Mutating a nanobody against a Pseudomonas I78 family protein

The target was a peptidase inhibitor I78 family protein from Pseudomonas, possibly a single domain of it: MREDGPAHVGPSNFNRKNTMTNEEVLRTLAHLVGTPYAPALKDTIRTLTGRTRVVGPNEMCTREYDVERIQIKAGADLLIQGFDFN

The starting nanobody, numbered sequentially along its chain, was: QVQLVESGGGLVQAGGSLRLSCAASGITLSDYIVAWYRQDPGKQRALVARIYLGGNTTYDDSVKGRFTISRDNAKNTVHLQMNSLKPEDTAVYYCNAEDYLYRLNYWGQGTQVTVSS

Here is the predicted structure of the unmutated complex.
Amino acid sequence: MREDGPAHVGPSNFNRKNTMTNEEVLRTLAHLVGTPYAPALKDTIRTLTGRTRVVGPNEMCTREYDVERIQIKAGADLLIQGFDFN
Amino acid sequence: QVQLVESGGGLVQAGGSLRLSCAASGITLSDYIVAWYRQDPGKQRALVARIYLGGNTTYDDSVKGRFTISRDNAKNTVHLQMNSLKPEDTAVYYCNAEDYLYRLNYWGQGTQVTVSS
Repeated sequence: MREDGPAHVGPSNFNRKNTMTNEEVLRTLAHLVGTPYAPALKDTIRTLTGRTRVVGPNEMCTREYDVERIQIKAGADLLIQGFDFN
Repeated sequence: QVQLVESGGGLVQAGGSLRLSCAASGITLSDYIVAWYRQDPGKQRALVARIYLGGNTTYDDSVKGRFTISRDNAKNTVHLQMNSLKPEDTAVYYCNAEDYLYRLNYWGQGTQVTVSS
């Protein structure tokens, strides 16, 4: 009668708990708006959001679109103005 | 319905002080980036001061050390304390609330500040 455990089980439910939507990312990062950008902030953002692709305000060199990549936006004064996904 | 109402403007001698208030209804200002702008007739509105969600503040160089923006979350208001006023500070002052996530902006009708020499 029966098969106890298929060898090919789908992803664990914990993946969903660790994946933020872009709106959740924006809410998580809201406190950074108005603060100075420094390169170390990219690692902080990776840790806070679980997103691996984070691009600083003076580093946007790629032309490909990535809905999960975080683009940090800053003014000439290097104060963070917000974040885009591209 | 969202309303921002500015108050506290008026006529003051140079060197004097005024305290502007921006009272909000229909939104909770602590969830918004709040700013004061000022405008001379025929000119674009110019940023004076801004307070961010995390409490960080920024000021135009012409007002640093003289103006202070602050929140009073219990009263759902934001204030601009204006000290050492100069005739160059004469303008209509506007309160602006910006929704960081949806980038919507709300504006008050403005309050006149006149600084006489």

All structures were predicted, and all effects on binding were judged from those models rather than measured.

Round 1. With Y52T, the binder's engagement with the target was predicted to be severely impaired. In the starting design, our first reference, Tyr52 of CDR2 lay against the target's Val33 and Gly34, and with threonine there the complex could not be modelled confidently. A short, branched side chain probably could not cover that loop as the ring had.

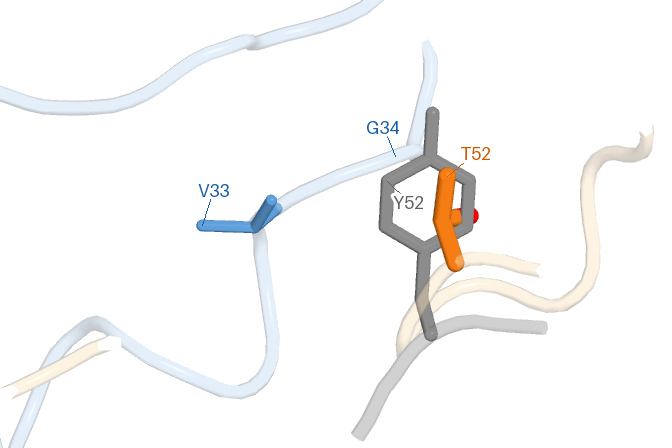
Y52T beside the target's Val33 and Gly34, with the old side chain in gray, the new one in orange and target residues in blue. Throughout, dashed lines are the polar contacts of just the one model drawn; the text counts only contacts that most of the models share.

Round 2. In the computational screen, T58D weakened binding sharply. Thr58, also in CDR2, had only grazed the target's Leu79, yet aspartate left the binder without a reliable pose. So light a contact hardly explains the loss, though a carboxylate may have been unwelcome beside a leucine and near the target's acidic Asp77.

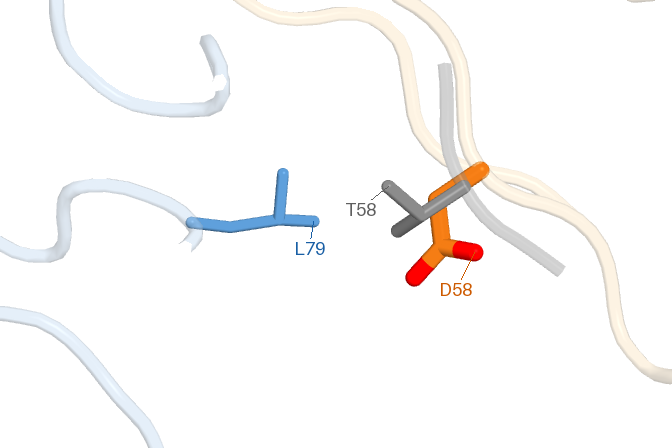
T58D and the target's Leu79.

Round 3. Judged against the reference, Y52H gave poorer predicted binding. The loss was less severe than with threonine, but again no convincing complex replaced the one in which Tyr52 met the target's Val33 and Gly34. Histidine kept a flat ring, though apparently one too small or too polar for this surface.

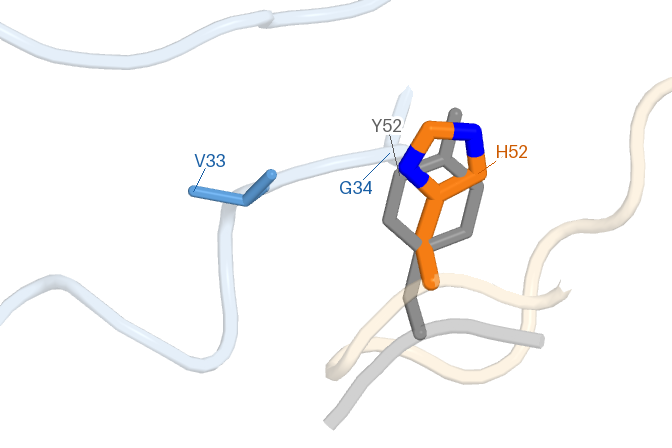
Y52H with Val33 and Gly34 of the target.

Round 4. The binder was modified in CDR2 by L53P and G54N, and its predicted affinity rose. Leu53 had rested on the target's Ala30, whereas Pro53 sat against its Val33. Gly54 had made no consistent contact, but Asn54 lay against the target's Gly34 and hydrogen-bonded to its backbone.

The whole pose shifted too. The binder's Ile33 picked up the target's Val33 and Gln81, and its Tyr52 reached Leu79. In exchange, the binder's Tyr100 lost both its packing and its backbone hydrogen bond with the target's Leu26, and Leu101 let go of Arg27. Proline may have stiffened the loop while asparagine anchored it, but their contributions could not be separated. The double mutant became the reference.

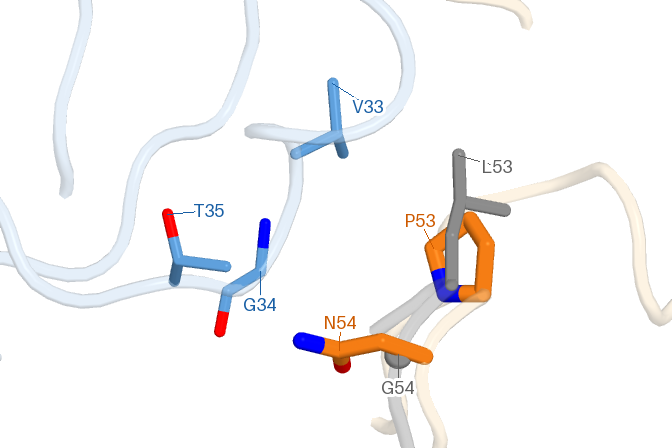
L53P and G54N near the target's Val33, Gly34 and Thr35, with the old binder laid onto the new pose.

Round 5. With I33L in CDR1, predicted engagement was essentially preserved. Isoleucine had touched the target's Val33 and Gln81, while leucine kept only Gln81. Elsewhere, the binder's Leu101 regained the target's Arg27 and its Tyr102 hydrogen-bonded to Glu23. The changes seemed to cancel, and the reference kept isoleucine.

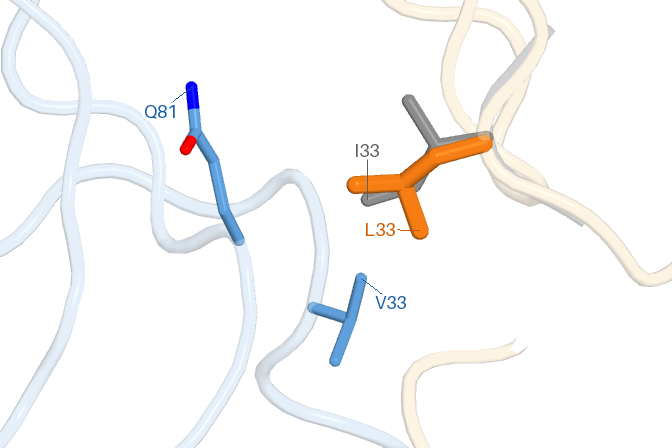
I33L in the binder, beside the target's Val33 and Gln81.

Round 6. The CDR3 pair Y100H and L101E was predicted to weaken binding greatly. Tyr100 had covered the target's Ala30 and Val33, but histidine reached only Val33. Glu101 still lay against the target's Leu26, as leucine had, but now brought a charge to a greasy side chain. Either mutation could have spoiled what looked like a hydrophobic patch.

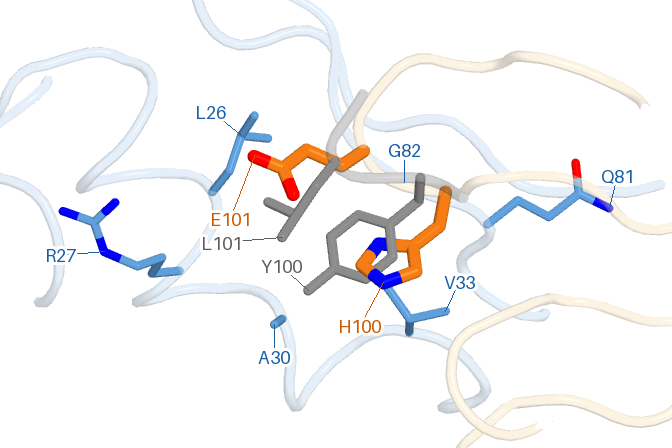
Y100H and L101E facing the target's Leu26, Arg27, Ala30 and Val33.

Round 7. Relative to the reference, Y52E with N56H gave much weaker modelled binding. Tyr52 by now spanned the target's Val33, Gly34, Leu79 and Gln81 and hydrogen-bonded to Gln81, while the binder's Asn56 bonded to the Gly34 backbone. The variant found no dependable pose. Glutamate was probably a poor substitute for the ring, although the loss of Asn56 may also have counted.

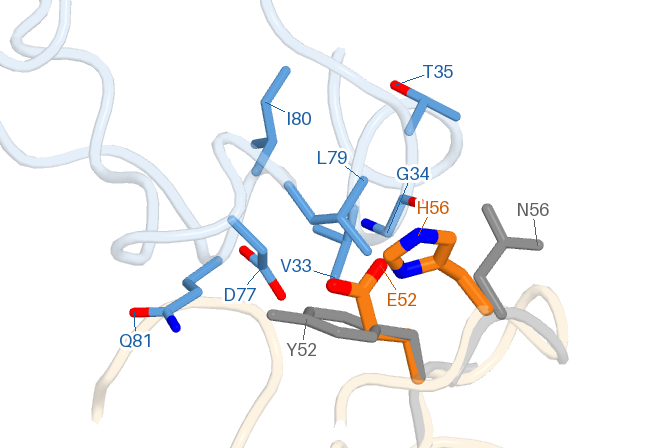
Y52E and N56H near the target's Val33, Gly34, Leu79 and Gln81, with the variant laid onto the earlier design's pose.

Round 8. When Y52W and P53D went in together, predicted affinity fell steeply. The binder could no longer be placed with confidence, so there were no trustworthy contacts to compare with those of Tyr52 and Pro53. Tryptophan may have been too bulky between the target's loop and strand, or aspartate too polar for the spot beside the target's Val33 that proline had filled.

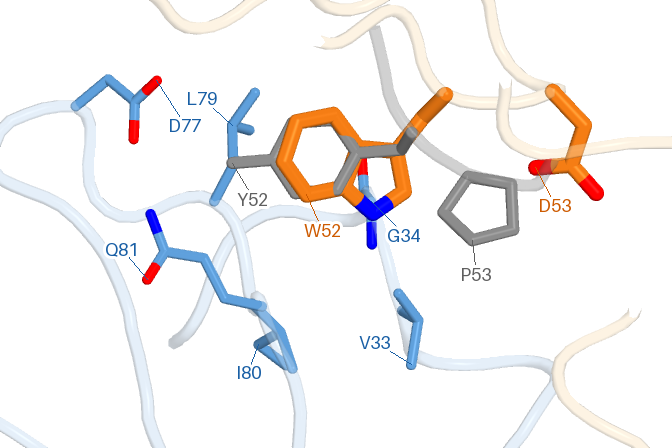
Y52W and P53D with the target's Val33, Gly34, Leu79 and Gln81.

Round 9. Given Y52G and L101R, the binder was expected to engage the target far less well. Glycine removed the side chain that had bridged the target's Val33 and Leu79, and arginine replaced the leucine that had met its Leu26. No credible complex emerged. An empty space at 52 might have been enough, but a positive charge near the target's Arg27 could have added to the damage.

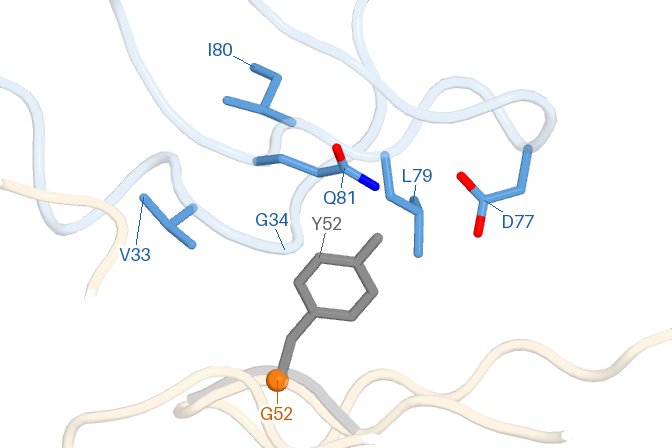
Y52G near the target's Val33, Gly34, Leu79 and Gln81, with the variant laid onto the earlier design's pose.

Round 10. In the models, Y100F strengthened binding. Phe100 covered the target's Ala30 and Val33 just as tyrosine had, so the contacts alone did not explain the gain. Tyr100 had lost its hydrogen bond to the target's Leu26 in round 4, however, and dropping an unpartnered hydroxyl may have made the ring easier to bury. Phe100 entered the reference.

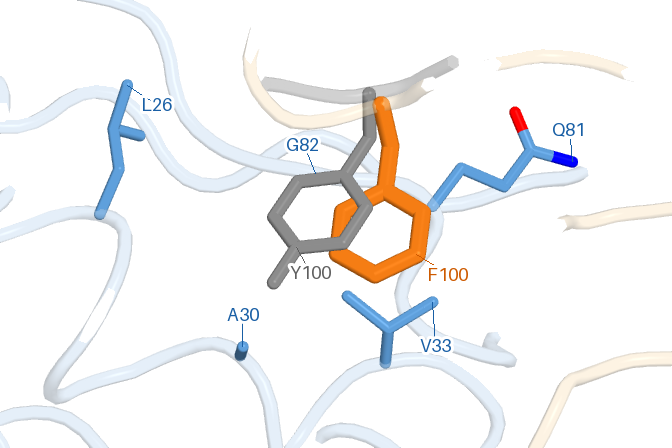
Y100F beside Leu26, Ala30 and Val33 of the target.

Round 11. Compared with that reference, R103K in CDR3 improved predicted binding. Arg103 had formed a salt bridge with the target's Asp84. Lysine kept it and added a hydrogen bond to the backbone of the target's Phe83, while the binder's Leu101 recovered its contact with Arg27. The compact amine presumably served both partners more easily than the broad guanidinium could, and Lys103 was carried forward.

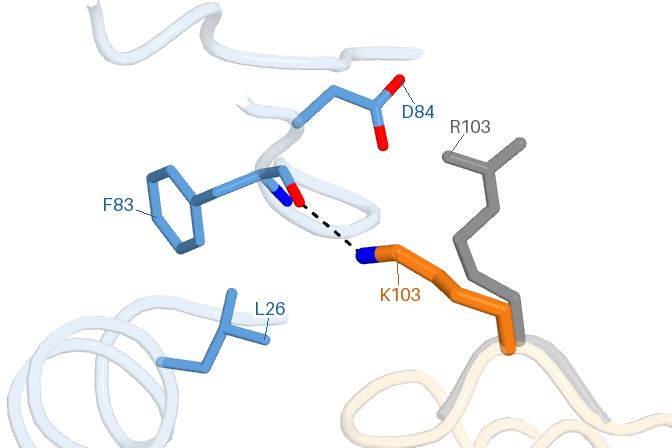
R103K with the target's Phe83 and Asp84.

Round 12. N54Q and F100D were introduced together, and computed affinity dropped a long way. Asn54 had been bonded to the target's Gly34 backbone and Phe100 had lain over its Ala30 and Val33, but the variant's pose was too uncertain to read. A carboxylate on that nonpolar patch seemed the likelier culprit, though the longer amide at 54 could not be cleared.

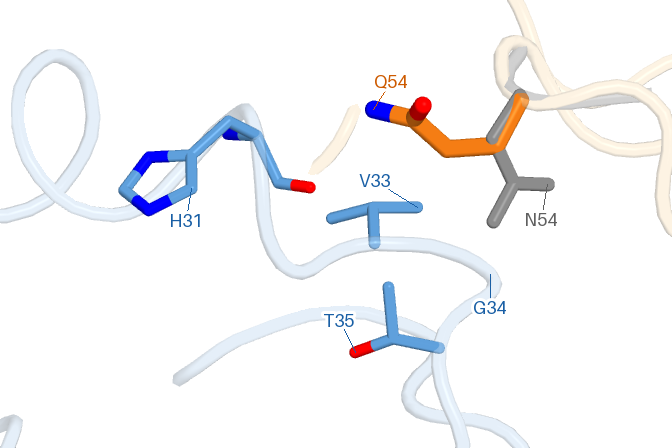
N54Q near the target's His31, Val33, Gly34 and Thr35, with the variant laid onto the earlier design's pose.

Round 13. On taking up T58S and L101I, the binder was predicted to engage the target more strongly. Thr58 had leaned on the target's Asp77 and Leu79, and serine traded that packing for a hydrogen bond to Asp77. Ile101 met the target's Leu26 and Arg27 as leucine had, and the neighbouring Tyr102 settled against the target's Glu23. The new bond or a better-seated CDR3 could each have been responsible, and both mutations joined the reference.

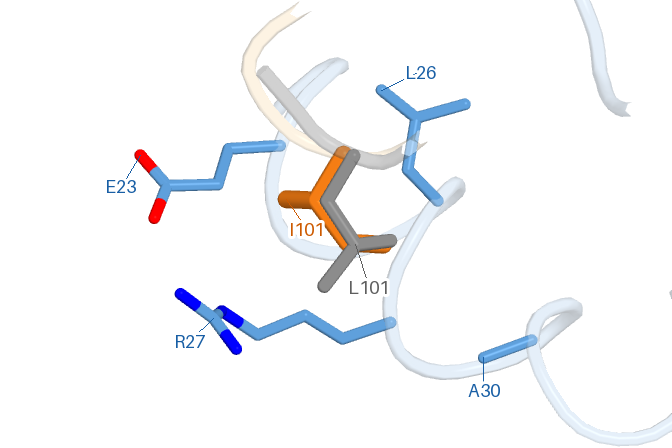
L101I against the target's Glu23, Leu26, Arg27 and Ala30.

Round 14. The two reversions I101L and K103R were predicted to weaken binding. Leu101 held the target's Leu26 but lost Arg27, and the binder's Tyr102 no longer packed against Glu23. Lys103 had bonded to the target's Phe83 backbone and Asp84, despite the like charge of its Lys73 nearby, whereas arginine only brushed Phe83. This agreed with round 11, but left open how much isoleucine itself was worth. Neither reversion was kept.

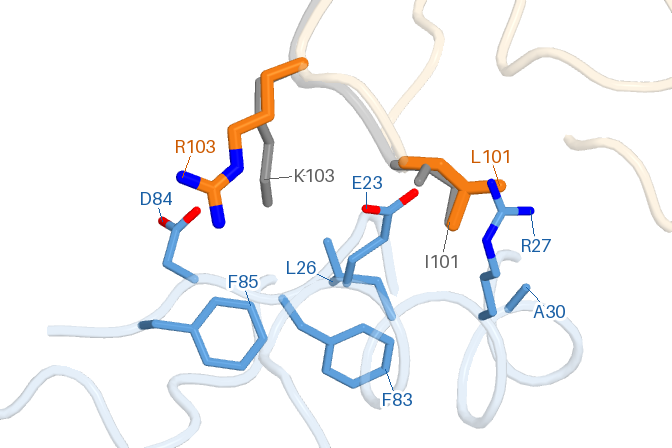
I101L and K103R with the target's Glu23, Leu26, Arg27, Phe83 and Asp84.

Round 15. Set against the reference, R50T with N54Q reduced modelled binding. Arg50 in CDR2 had just reached the target's Gln81, and threonine made no lasting contact. Gln54 gave up asparagine's hold on the target's Gly34 and bonded to the backbone of its His31 instead. The extra methylene seemed to carry the amide to a less useful partner, although removing Arg50 may also have cost something.

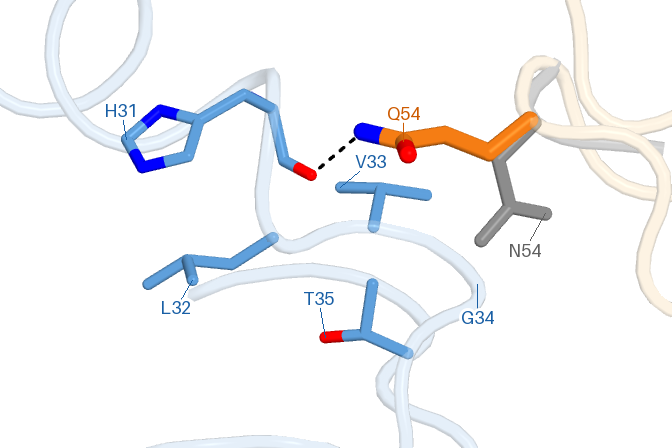
N54Q beside the target's His31, Val33, Gly34 and Thr35.

Round 16. The binder received R50N and N54L, and its predicted affinity fell heavily. Asn50 skimmed the target's Gln81 much as arginine had. Leu54, similar in shape to asparagine but unable to hydrogen-bond through its side chain, lost the target's Gly34 and made only glancing contact with its Val33 and Thr35. That pointed to the missing amide, though the mutation at 50 again prevented a clean assignment.

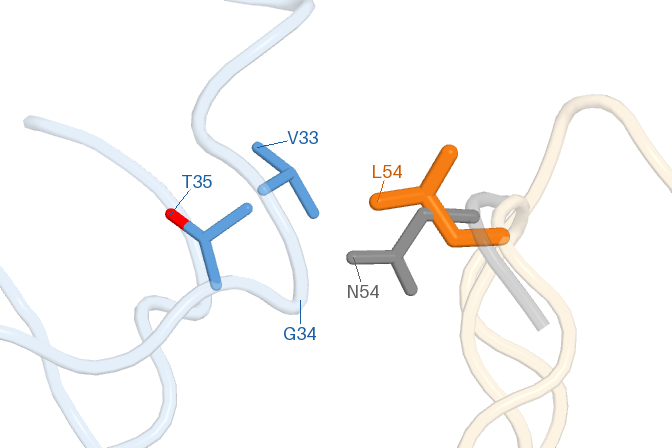
N54L with Val33, Gly34 and Thr35 of the target.

Round 17. With Y52P and S58D, engagement was expected to be badly impaired. The variant had no well-defined pose, where the reference had set Tyr52 across the target's Val33, Gly34, Leu79 and Gln81 and bonded Ser58 to its Asp77. Proline removed the aromatic ring and may have distorted CDR2, while aspartate probably put one carboxylate against another. The reference stood.

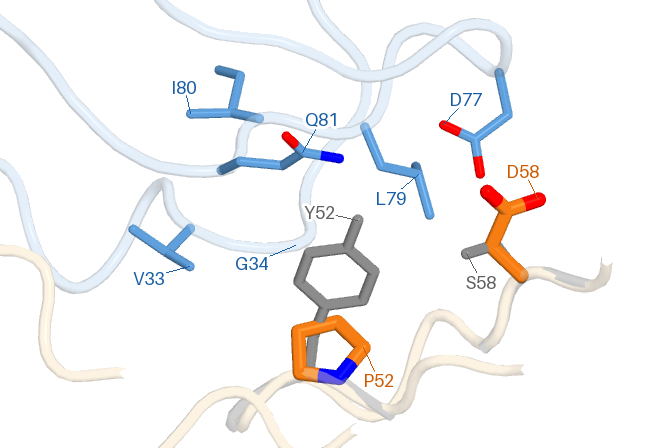
Y52P and S58D near the target's Val33, Gly34, Asp77, Leu79 and Gln81, with the variant laid onto the earlier design's pose.

The best design was the one from round 13, carrying L53P, G54N, T58S, Y100F, L101I and R103K. Its interface was modelled with confidence, and it was predicted to bind far better than the starting nanobody.

Its sequence was: QVQLVESGGGLVQAGGSLRLSCAASGITLSDYIVAWYRQDPGKQRALVARIYPNGNTSYDDSVKGRFTISRDNAKNTVHLQMNSLKPEDTAVYYCNAEDFIYKLNYWGQGTQVTVSS

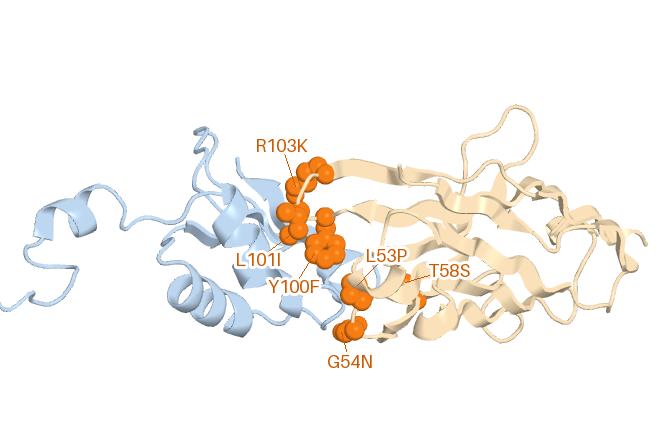
The whole final complex, with the target in pale blue, the binder in pale orange and the side chains that differ from the start as orange spheres.

Around the target's Val33–Gly34 loop and the adjacent strand, the predictions favored tyrosine at binder position 52, whose ring also reached Leu79 and Gln81. Every variant lacking it fared worse, including both single mutants. They also favored Pro53 with Asn54, and the short amides at 54 and 56 both hydrogen-bonded to the target's Gly34 backbone. Position 33 of the binder accepted isoleucine or leucine, and the best design offered a small hydroxyl, Ser58, to the target's Asp77.

Along the target's helix, the models preferred nonpolar side chains from CDR3: Phe100 over Ala30 and Val33, and an aliphatic residue at 101 against Leu26 and Arg27. Polar contacts lay to either side, with the binder's Tyr102 hydrogen-bonding to the target's Glu23 and Arg27, and Lys103, preferred to arginine, joining its Asp84 and Phe83 backbone.

The predictions argued most directly against replacing the binder's Tyr52 or putting aspartate at 58. On the weaker evidence of paired mutations, they also argued against charge at 53, 100 or 101, histidine at 100, and a longer or nonpolar side chain at 54.